A tryptophan sits among the strands of this binding site, offering a broad aromatic face to whatever settles beside it. It belongs to the target, a DUF3127 domain-containing protein from Bacteroidota, and the binder is a nanobody. All structures and binding effects here are computed, and none is measured.

Target sequence: MDIAGKIIQILPEVGGQSAKGPWKKQEFIIETQEQFPKKVCLSNWNDKVVLTQAMIGSDVQASINLESREYNGRWYTEIRVWKMESMASGSSSSQQMPPPPTDIPPLSEETDLDDMPF

Starting nanobody: QVQLQESGGGLVQAGGSLRLSCTASGRISILFGMGWFRQAPGKDREFVAAIILIDGGTDNAGSVKGRFTISRDNAKNTVYLQMNSLKPEDTAVYYCAATPGIFLGDEDEYGYWGQGTQVTVSS

Folding the sequences together gives this model.
Amino acid sequence: MDIAGKIIQILPEVGGQSAKGPWKKQEFIIETQEQFPKKVCLSNWNDKVVLTQAMIGSDVQASINLESREYNGRWYTEIRVWKMESMASGSSSSQQMPPPPTDIPPLSEETDLDDMPF
Amino acid sequence: QVQLQESGGGLVQAGGSLRLSCTASGRISILFGMGWFRQAPGKDREFVAAIILIDGGTDNAGSVKGRFTISRDNAKNTVYLQMNSLKPEDTAVYYCAATPGIFLGDEDEYGYWGQGTQVTVSS
């Protein structure tokens, strides 16, 4: 499933240790280019795609997996990116891999980059 | 980024009750859920229960549904597991865990873990 939009924000990377090793996650916001633009939060796990601060303002097409869970009558949805291509800067694309939903690479001694935008 | 501290384990007779506590510290604002897993000797670690930190929605494993209740004290950043009607089969090391994701029953989605607390249920 694909979604297109302009990257307007890249959120701080977070990470931890799971039973299968360290992991990291970085959320980012795209804005759809419709008459009434909509903001969509996508999650990038374990650097599945390249995210850099220089990409803010870029038009992208993201290949995504959507999955929901229900808890006590309320539904929650996660949107995971597994492939992303720049639409405005030509065919310079990240090296994409199929999303490995279960593997989380090691979190090193990351000093919590929540205090800086990249 | 997040540290978890469990307490409340111990020895109890079958039919008895225990309450486990888990307090989170650090960058707790990144967390969506906190919960409990357990590992009996010689078995894989299994999901017990979890709670959504912002609204209190819960998920419970079928084997403990109706006996165990998970709850949260927002002011203390603490999650509790009330374990009633304990059985010898509930004997395990209980681990507190926390996740930034929405998949509360999936062990692989939990990025932060406590050291574990022993619960022993005698017959």
């Amino acid at each position: 499933m694909d979604i297109a939009g302009k990257i307007i924000q890249i959120l701080p990377e977070v990470g931890g240790q799971s039973a299968k090793g360290p992991w990291k996650k970085q959320e980012f916001i795209i804005e759809t280019q419709e008459q009434f633009p909509k903001k969509v939060c996508l999650s990038n796990w374990n650097d599945k795609v390249v995210l850099t601060q220089a990409m803010i303002g870029s038009d992208v097409q993201a290949s995504i997996n959507l999955e929901s869970r229900e808890y006590n009558g309320r539904w929650y949805t996660e949107i995971r990116v597994w492939k992303m291509e720049s639409m405005a800067s030509g065919s310079s694309s990240s090296q994409q891999m199929p999303p490995p939903p279960t593997d989380i690479p090691p979190l090193s001694e990351e000093t919590d980059l929540d205090d800086m935008p990249f | 980024q997040v540290q978890l501290q469990e307490s409340g384990g111990g020895l109890v007779q079958a039919g008895g009750s225990l309450r486990l506590s888990c307090t989170a510290s650090g960058r707790i604002s990144i967390l969506f859920g906190m919960g409990w897993f357990r590992q009996a000797p010689g078995k894989d670690r299994e999901f017990v229960a979890a709670i959504i930190l912002i609204d209190g929605g819960t998920d419970n494993a079928g084997s403990v549904k109706g006996r165990f209740t998970i709850s949260r004290d927002n002011a203390k950043n603490t999650v509790y597991l009330q374990m009633n009607s304990l059985k010898p089969e509930d004997t395990a090391v209980y681990y507190c865990a926390a996740t930034p994701g929405i998949f509360l029953g999936d062990e692989d989605e939990y990025g932060y873990w406590g050291q574990g607390t022993q619960v022993t249920v005698s017959s």

Numbering runs sequentially along each chain, without an antibody scheme. Mutations are always in the binder, and each trial builds on the running best, initially the starting nanobody.

Problem: What do F32H in CDR1 and Y110F and G111L in CDR3 do?

Solution: Predicted affinity decreases, and no reliable pose emerges. Originally, Phe32 rests on the target's Tyr76, Tyr110 grazes the surface, and Gly111 hydrogen-bonds through its backbone to the target's Gln17 and Trp23. Leucine may crowd that close approach.

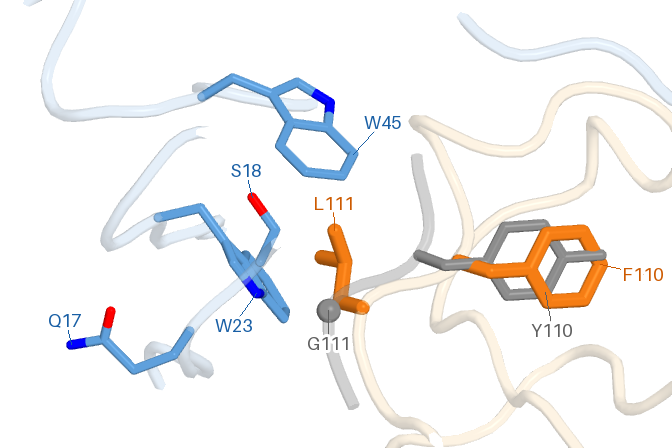
G111L and Y110F near target Gln17, Ser18 and Trp23, with old side chains gray, new ones orange and target residues blue. Here and below, any dashes link polar atoms that lie close in one sampled model; the text goes by what most predictions agree on, which may be fewer bonds.

Problem: How do the CDR3 mutations L104G, Y110L and G111S fare?

Solution: They come out far behind in the prediction, with placement uncertain. Glycine removes the leucine side chain lying against the target's Tyr71 and may loosen the loop, while position 111 again gains bulk.

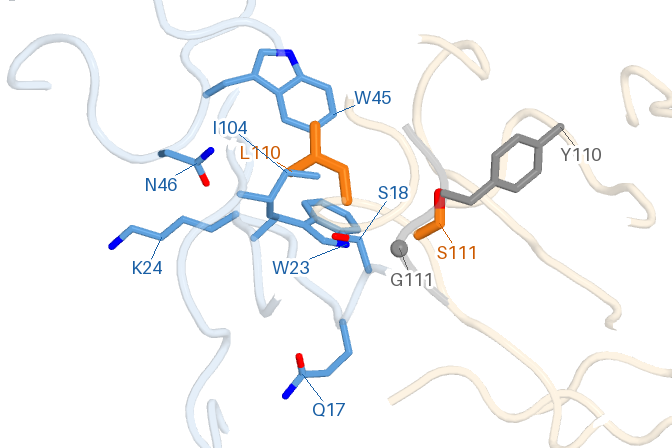
G111S and Y110L, overlaid on the earlier pose, near target Gln17, Ser18 and Trp23.

Problem: What about G57L in CDR2 with I102H in CDR3?

Solution: The variant is far inferior by the score and lacks a trustworthy pose. Gly57 only brushes the target's Asn72, but Ile102 nestles against its Tyr76, Thr77 and Glu78, where a polar ring may fit poorly.

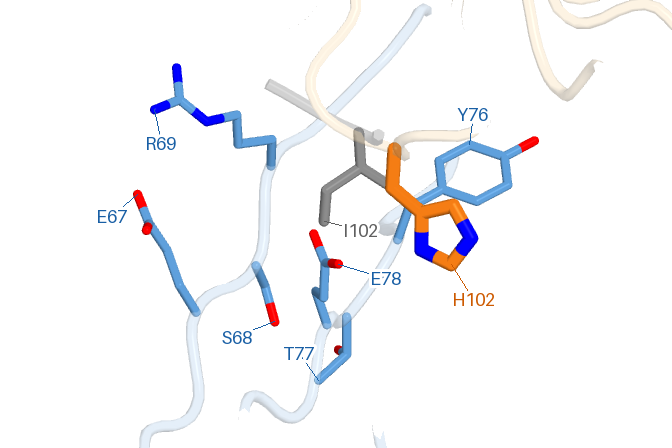
I102H beside target Tyr76, Thr77 and Glu78.

Problem: And if I102H is paired with G56S in CDR2?

Solution: Predicted affinity drops sharply, again without a settled pose. Gly56 also merely skims the target's Asn72. The shared histidine is the natural suspect, although both trials also replace a flexible glycine.

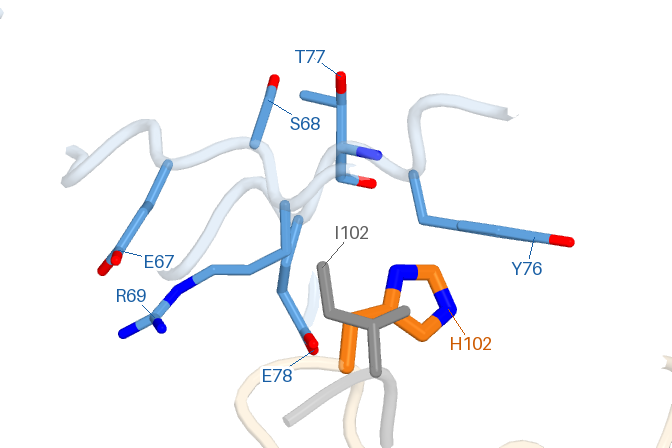
I102H among target Glu67, Arg69, Tyr76 and Glu78.

Problem: What follows from F32Y in CDR1 and E109V in CDR3?

Solution: The pair falls far behind in the prediction and cannot be placed reliably. Valine removes a like charge near the target's Glu78 but cannot keep Glu109's salt bridge to its Arg80. Tyrosine adds a hydroxyl to the ring that meets the target's Tyr76. Either could be costly.

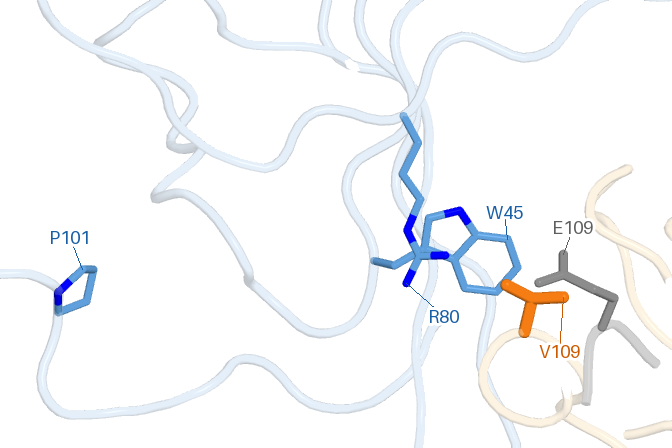
E109V near target Trp45 and Arg80.

Problem: How does the design respond to R27Y and I30Y in CDR1 plus D55I in CDR2?

Solution: Predicted affinity decreases. Tyr27 finds no lasting contact, and Tyr30 leans on the target's Val14 as isoleucine does. Ile55 packs against the target's Tyr76 but gives up aspartate's hydrogen bond to it and salt bridge to Arg74, the likeliest cost.

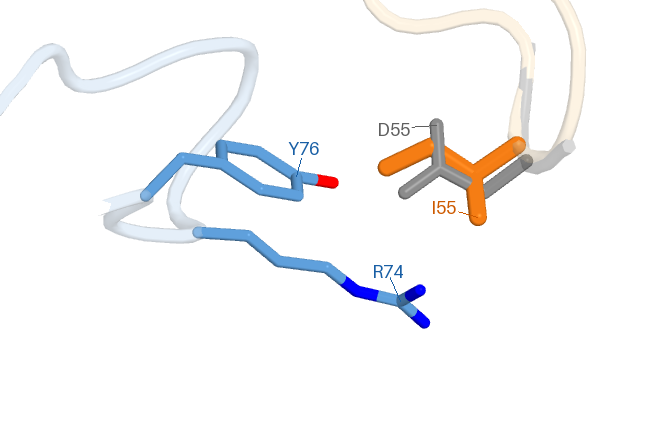
D55I beside target Arg74 and Tyr76.

Problem: Where do I102V and L104P leave CDR3?

Solution: They leave the design far behind in the prediction, with no dependable pose. Both original residues make backbone hydrogen bonds to the target's Tyr71. Proline stiffens the backbone and lacks an amide hydrogen, while valine fills less space, so this pairing may be disrupted.

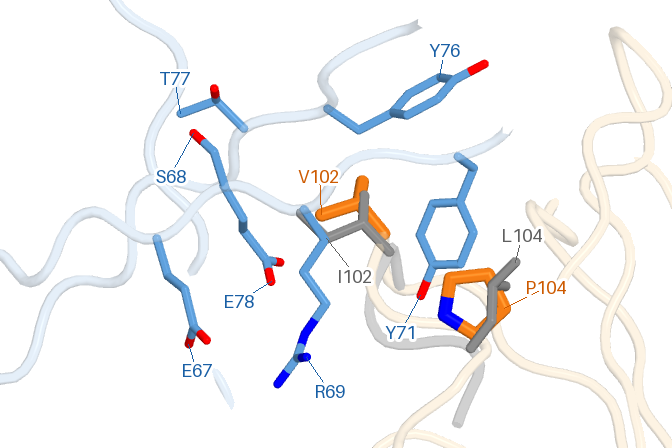
I102V and L104P near target Tyr71, Tyr76 and Glu78.

Problem: What happens with G56Y in CDR2 and F103Y in CDR3?

Solution: The result is much inferior by the score, and its pose is unresolved. Phe103 originally lies across the target's Glu67, Arg69 and Glu78. Its added hydroxyl is a modest change beside putting a whole ring on Gly56, but their effects cannot be separated.

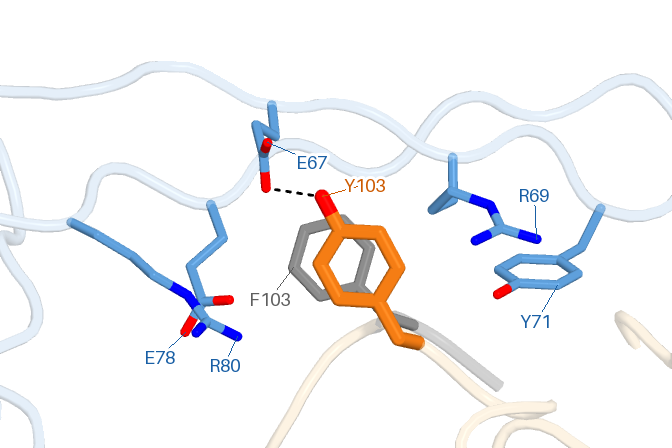
F103Y near target Glu67, Arg69 and Glu78.

Problem: What if F103Y comes with D108E and Y110F, all in CDR3?

Solution: This combination comes out behind in the prediction. Tyr103 gains a hydrogen bond to the target's Glu67 but stops packing against Glu78. Glu108 preserves the salt bridge to the target's Lys20, and Phe110 remains peripheral. The contacts offer no clear explanation.

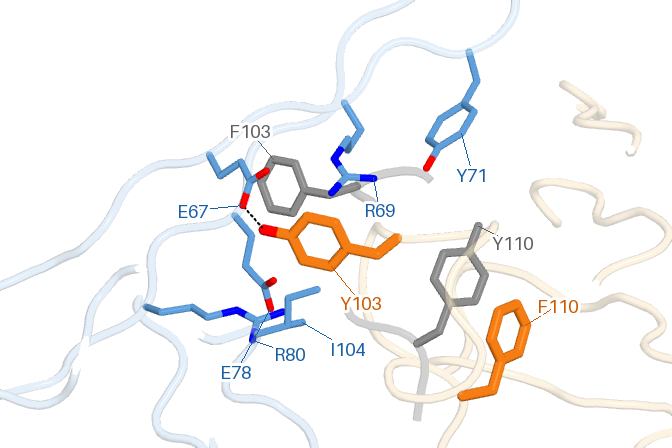
F103Y and Y110F, with target Glu67, Arg69 and Glu78.

Problem: What comes of I52V in CDR2 with P100L and F103R in CDR3?

Solution: Predicted affinity increases, and all three mutations enter the running best. Val52 keeps isoleucine's contacts with the target's Tyr71 and Tyr76. Leu100 extends proline's packing from the target's Trp23 to Lys25 and Trp45. Arg103 forms a salt bridge with the target's Glu67, despite the like charge of nearby Arg69. Broader packing and charge pairing plausibly both help.

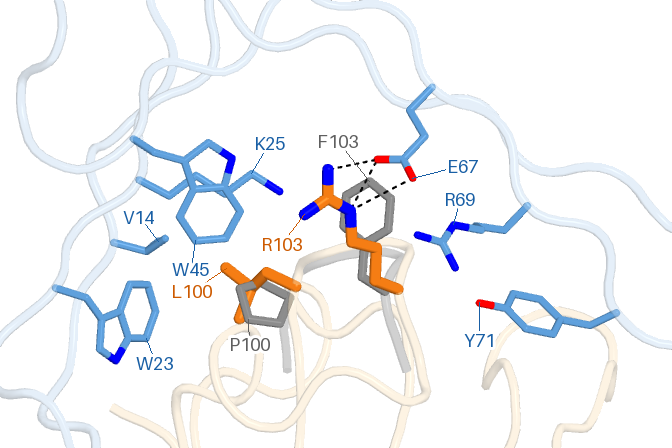
F103R and P100L with target Trp23, Lys25, Trp45, Glu67 and Arg69.

Problem: How do G57A and D59F play out in CDR2?

Solution: The pair is superior by the score and is carried forward. Ala57 packs against the target's Tyr71 and Asn72, which glycine only skims. Phe59 touches Tyr71 as aspartate does, but an aromatic ring probably makes a better neighbor for tyrosine than a charge.

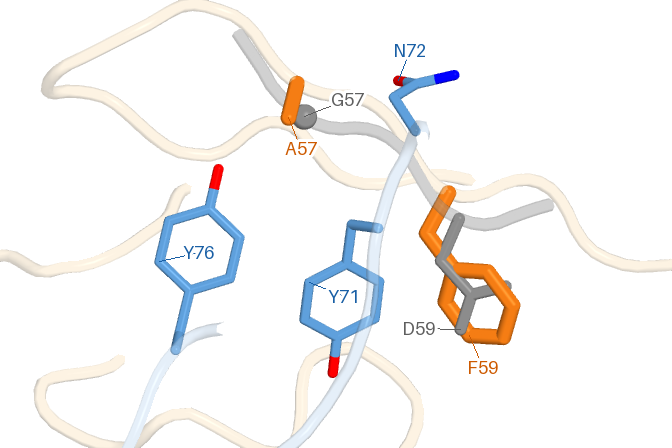
G57A and D59F near target Tyr71, Asn72 and Tyr76.

Problem: What is the effect of R103Q and L104A in CDR3?

Solution: Predicted affinity decreases steeply. Gln103 reduces the salt bridge with the target's Glu67 to a hydrogen bond. Ala104 still meets the target's Tyr71, though with less side chain. In CDR2, Ala57 and Thr58 also lose hold of the target's Asn72.

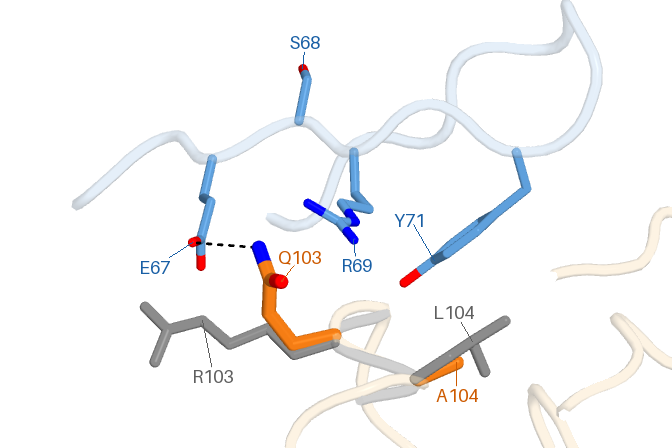
R103Q and L104A beside target Glu67, Arg69 and Tyr71.

Problem: What do the CDR3 mutations L100N and Y110H bring?

Solution: The design lands far behind in the prediction. Asn100 retains the backbone hydrogen bond to the target's Lys25 but no longer packs against it, suggesting that a nonpolar side chain suits this spot. His110 stays marginal, and CDR2 again releases the target's Asn72.

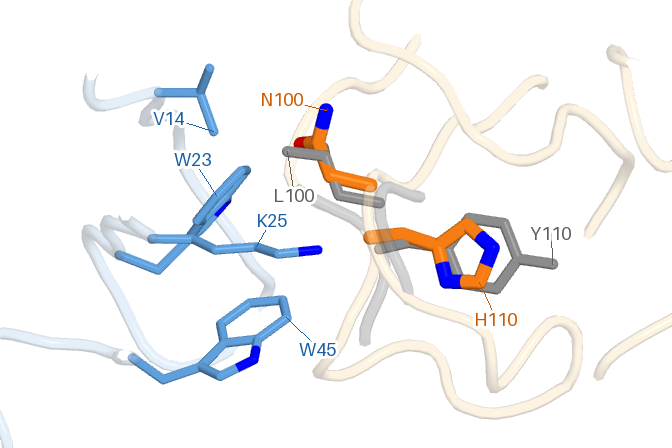
L100N and Y110H with target Trp23, Lys25 and Trp45.

Problem: How do G111A and Y112S fare at the end of CDR3?

Solution: They are markedly inferior by the score. Ala111 touches the target's Trp23 but loses glycine's backbone hydrogen bond to it. Ser112 is apparently too short to replace tyrosine, which lies against Trp23 and hydrogen-bonds to the backbone of the target's Gly15.

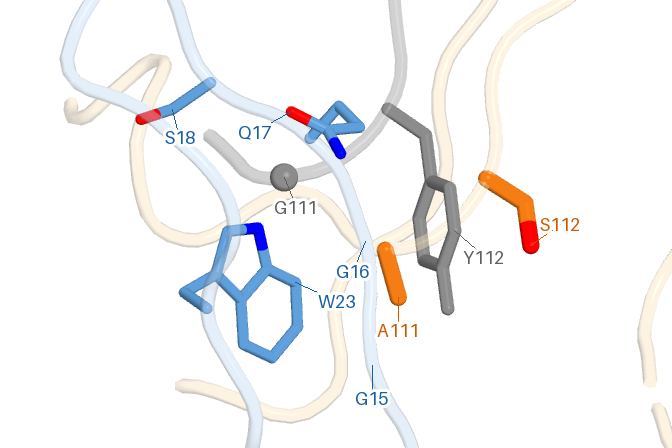
G111A and Y112S near target Gly15, Gln17 and Trp23.

Problem: What happens when CDR2 takes D55A and A57T?

Solution: A large decrease in predicted affinity follows. Thr57 gains a hydrogen bond to the target's Tyr76, but Ala55 surrenders aspartate's bond to that tyrosine and its salt bridge to Arg74. As with D55I, losing the acid is the probable cost.

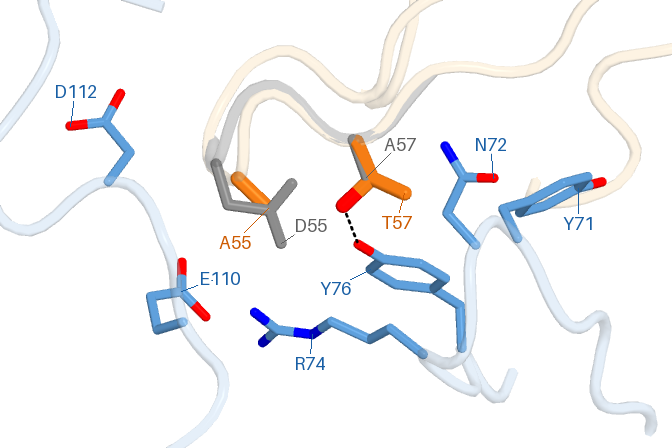
A57T and D55A near target Tyr71, Arg74 and Tyr76, with the old binder overlaid on the new pose.

Problem: What about S29D in CDR1 and G101S in CDR3?

Solution: This pair comes out ahead in the prediction and joins the running best. Position 29 makes no stable contact before or after. Ser101 hydrogen-bonds to the target's Glu78 and Arg80, which glycine hardly reaches, and Ile102 adds a backbone bond to Glu78. That network likely outweighs Ala57's lost contact with the target's Asn72, though serine is never tested alone.

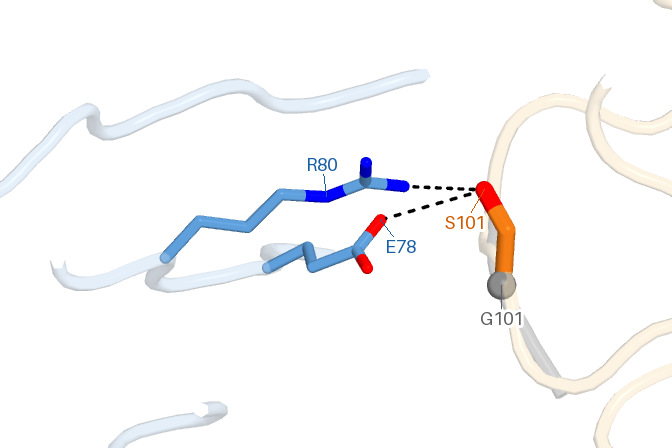
G101S beside target Glu78 and Arg80.

Problem: How does CDR3 respond to I102F, R103H and L104M?

Solution: Predicted affinity falls a long way. Phe102 and Met104 keep their predecessors' packing partners, but positions 101 and 102 lose their hydrogen bonds to the target's Glu78. His103 offers the target's Glu67 a hydrogen bond in place of a salt bridge, and Thr58 lets go of the target's Asn72. The damage seems mainly polar.

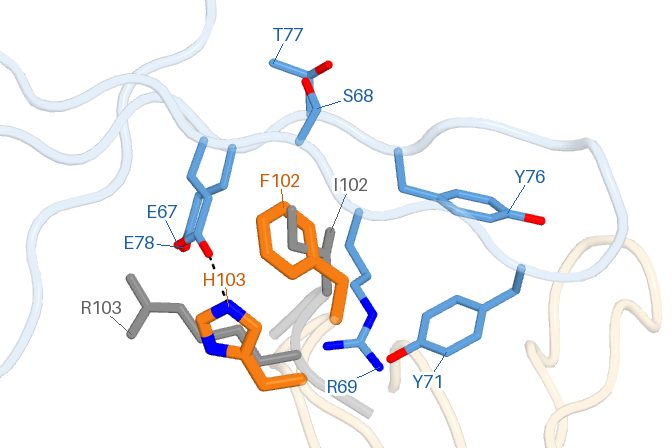
I102F and R103H among target Glu67, Arg69, Tyr76 and Glu78.

The overall best carries S29D, I52V, G57A, D59F, P100L, G101S and F103R. It is far superior to the start by the score, and its interface is modelled with confidence.

Final nanobody: QVQLQESGGGLVQAGGSLRLSCTASGRIDILFGMGWFRQAPGKDREFVAAIVLIDGATFNAGSVKGRFTISRDNAKNTVYLQMNSLKPEDTAVYYCAATLSIRLGDEDEYGYWGQGTQVTVSS

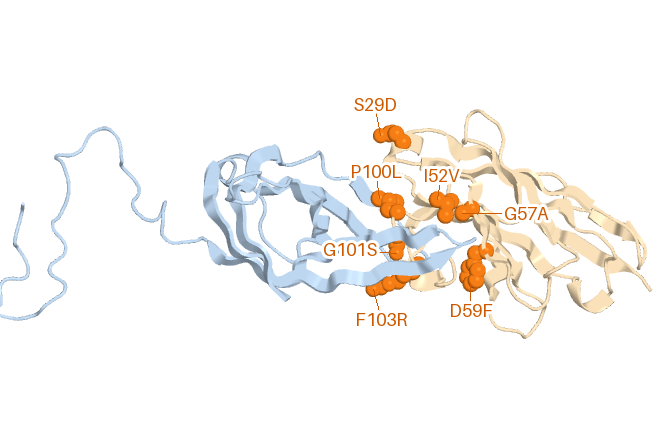
The final complex, with the target pale blue, the binder pale orange and side chains that differ from the start as orange spheres.

The predictions favor a CDR3 that combines nonpolar packing with well-placed polar groups, although mutations always arrive together and individual preferences remain inferences. Position 100 suits a leucine against the target's Trp23, Lys25 and Trp45. Position 101 suits a small hydroxyl for the target's Glu78 and Arg80, and 103 a long positive side chain for its Glu67. Ile102 and Leu104 supply aliphatic packing and backbone bonds to the target's Tyr71, while Gly111 and Tyr112 hold its Trp23.

Around the target's Tyr71 and Tyr76, the predictions favor nonpolar binder residues: Phe32, Val52, a small Ala57 and an aromatic Phe59. They also favor keeping the binder's acids at 55, 108 and 109, opposite the target's Arg74, Lys20 and Arg80. The changes to avoid, on this computed evidence, are trading salt bridges for neutral contacts, enlarging Gly56 or Gly111, putting rings at 102, and shrinking Leu104 or Tyr112.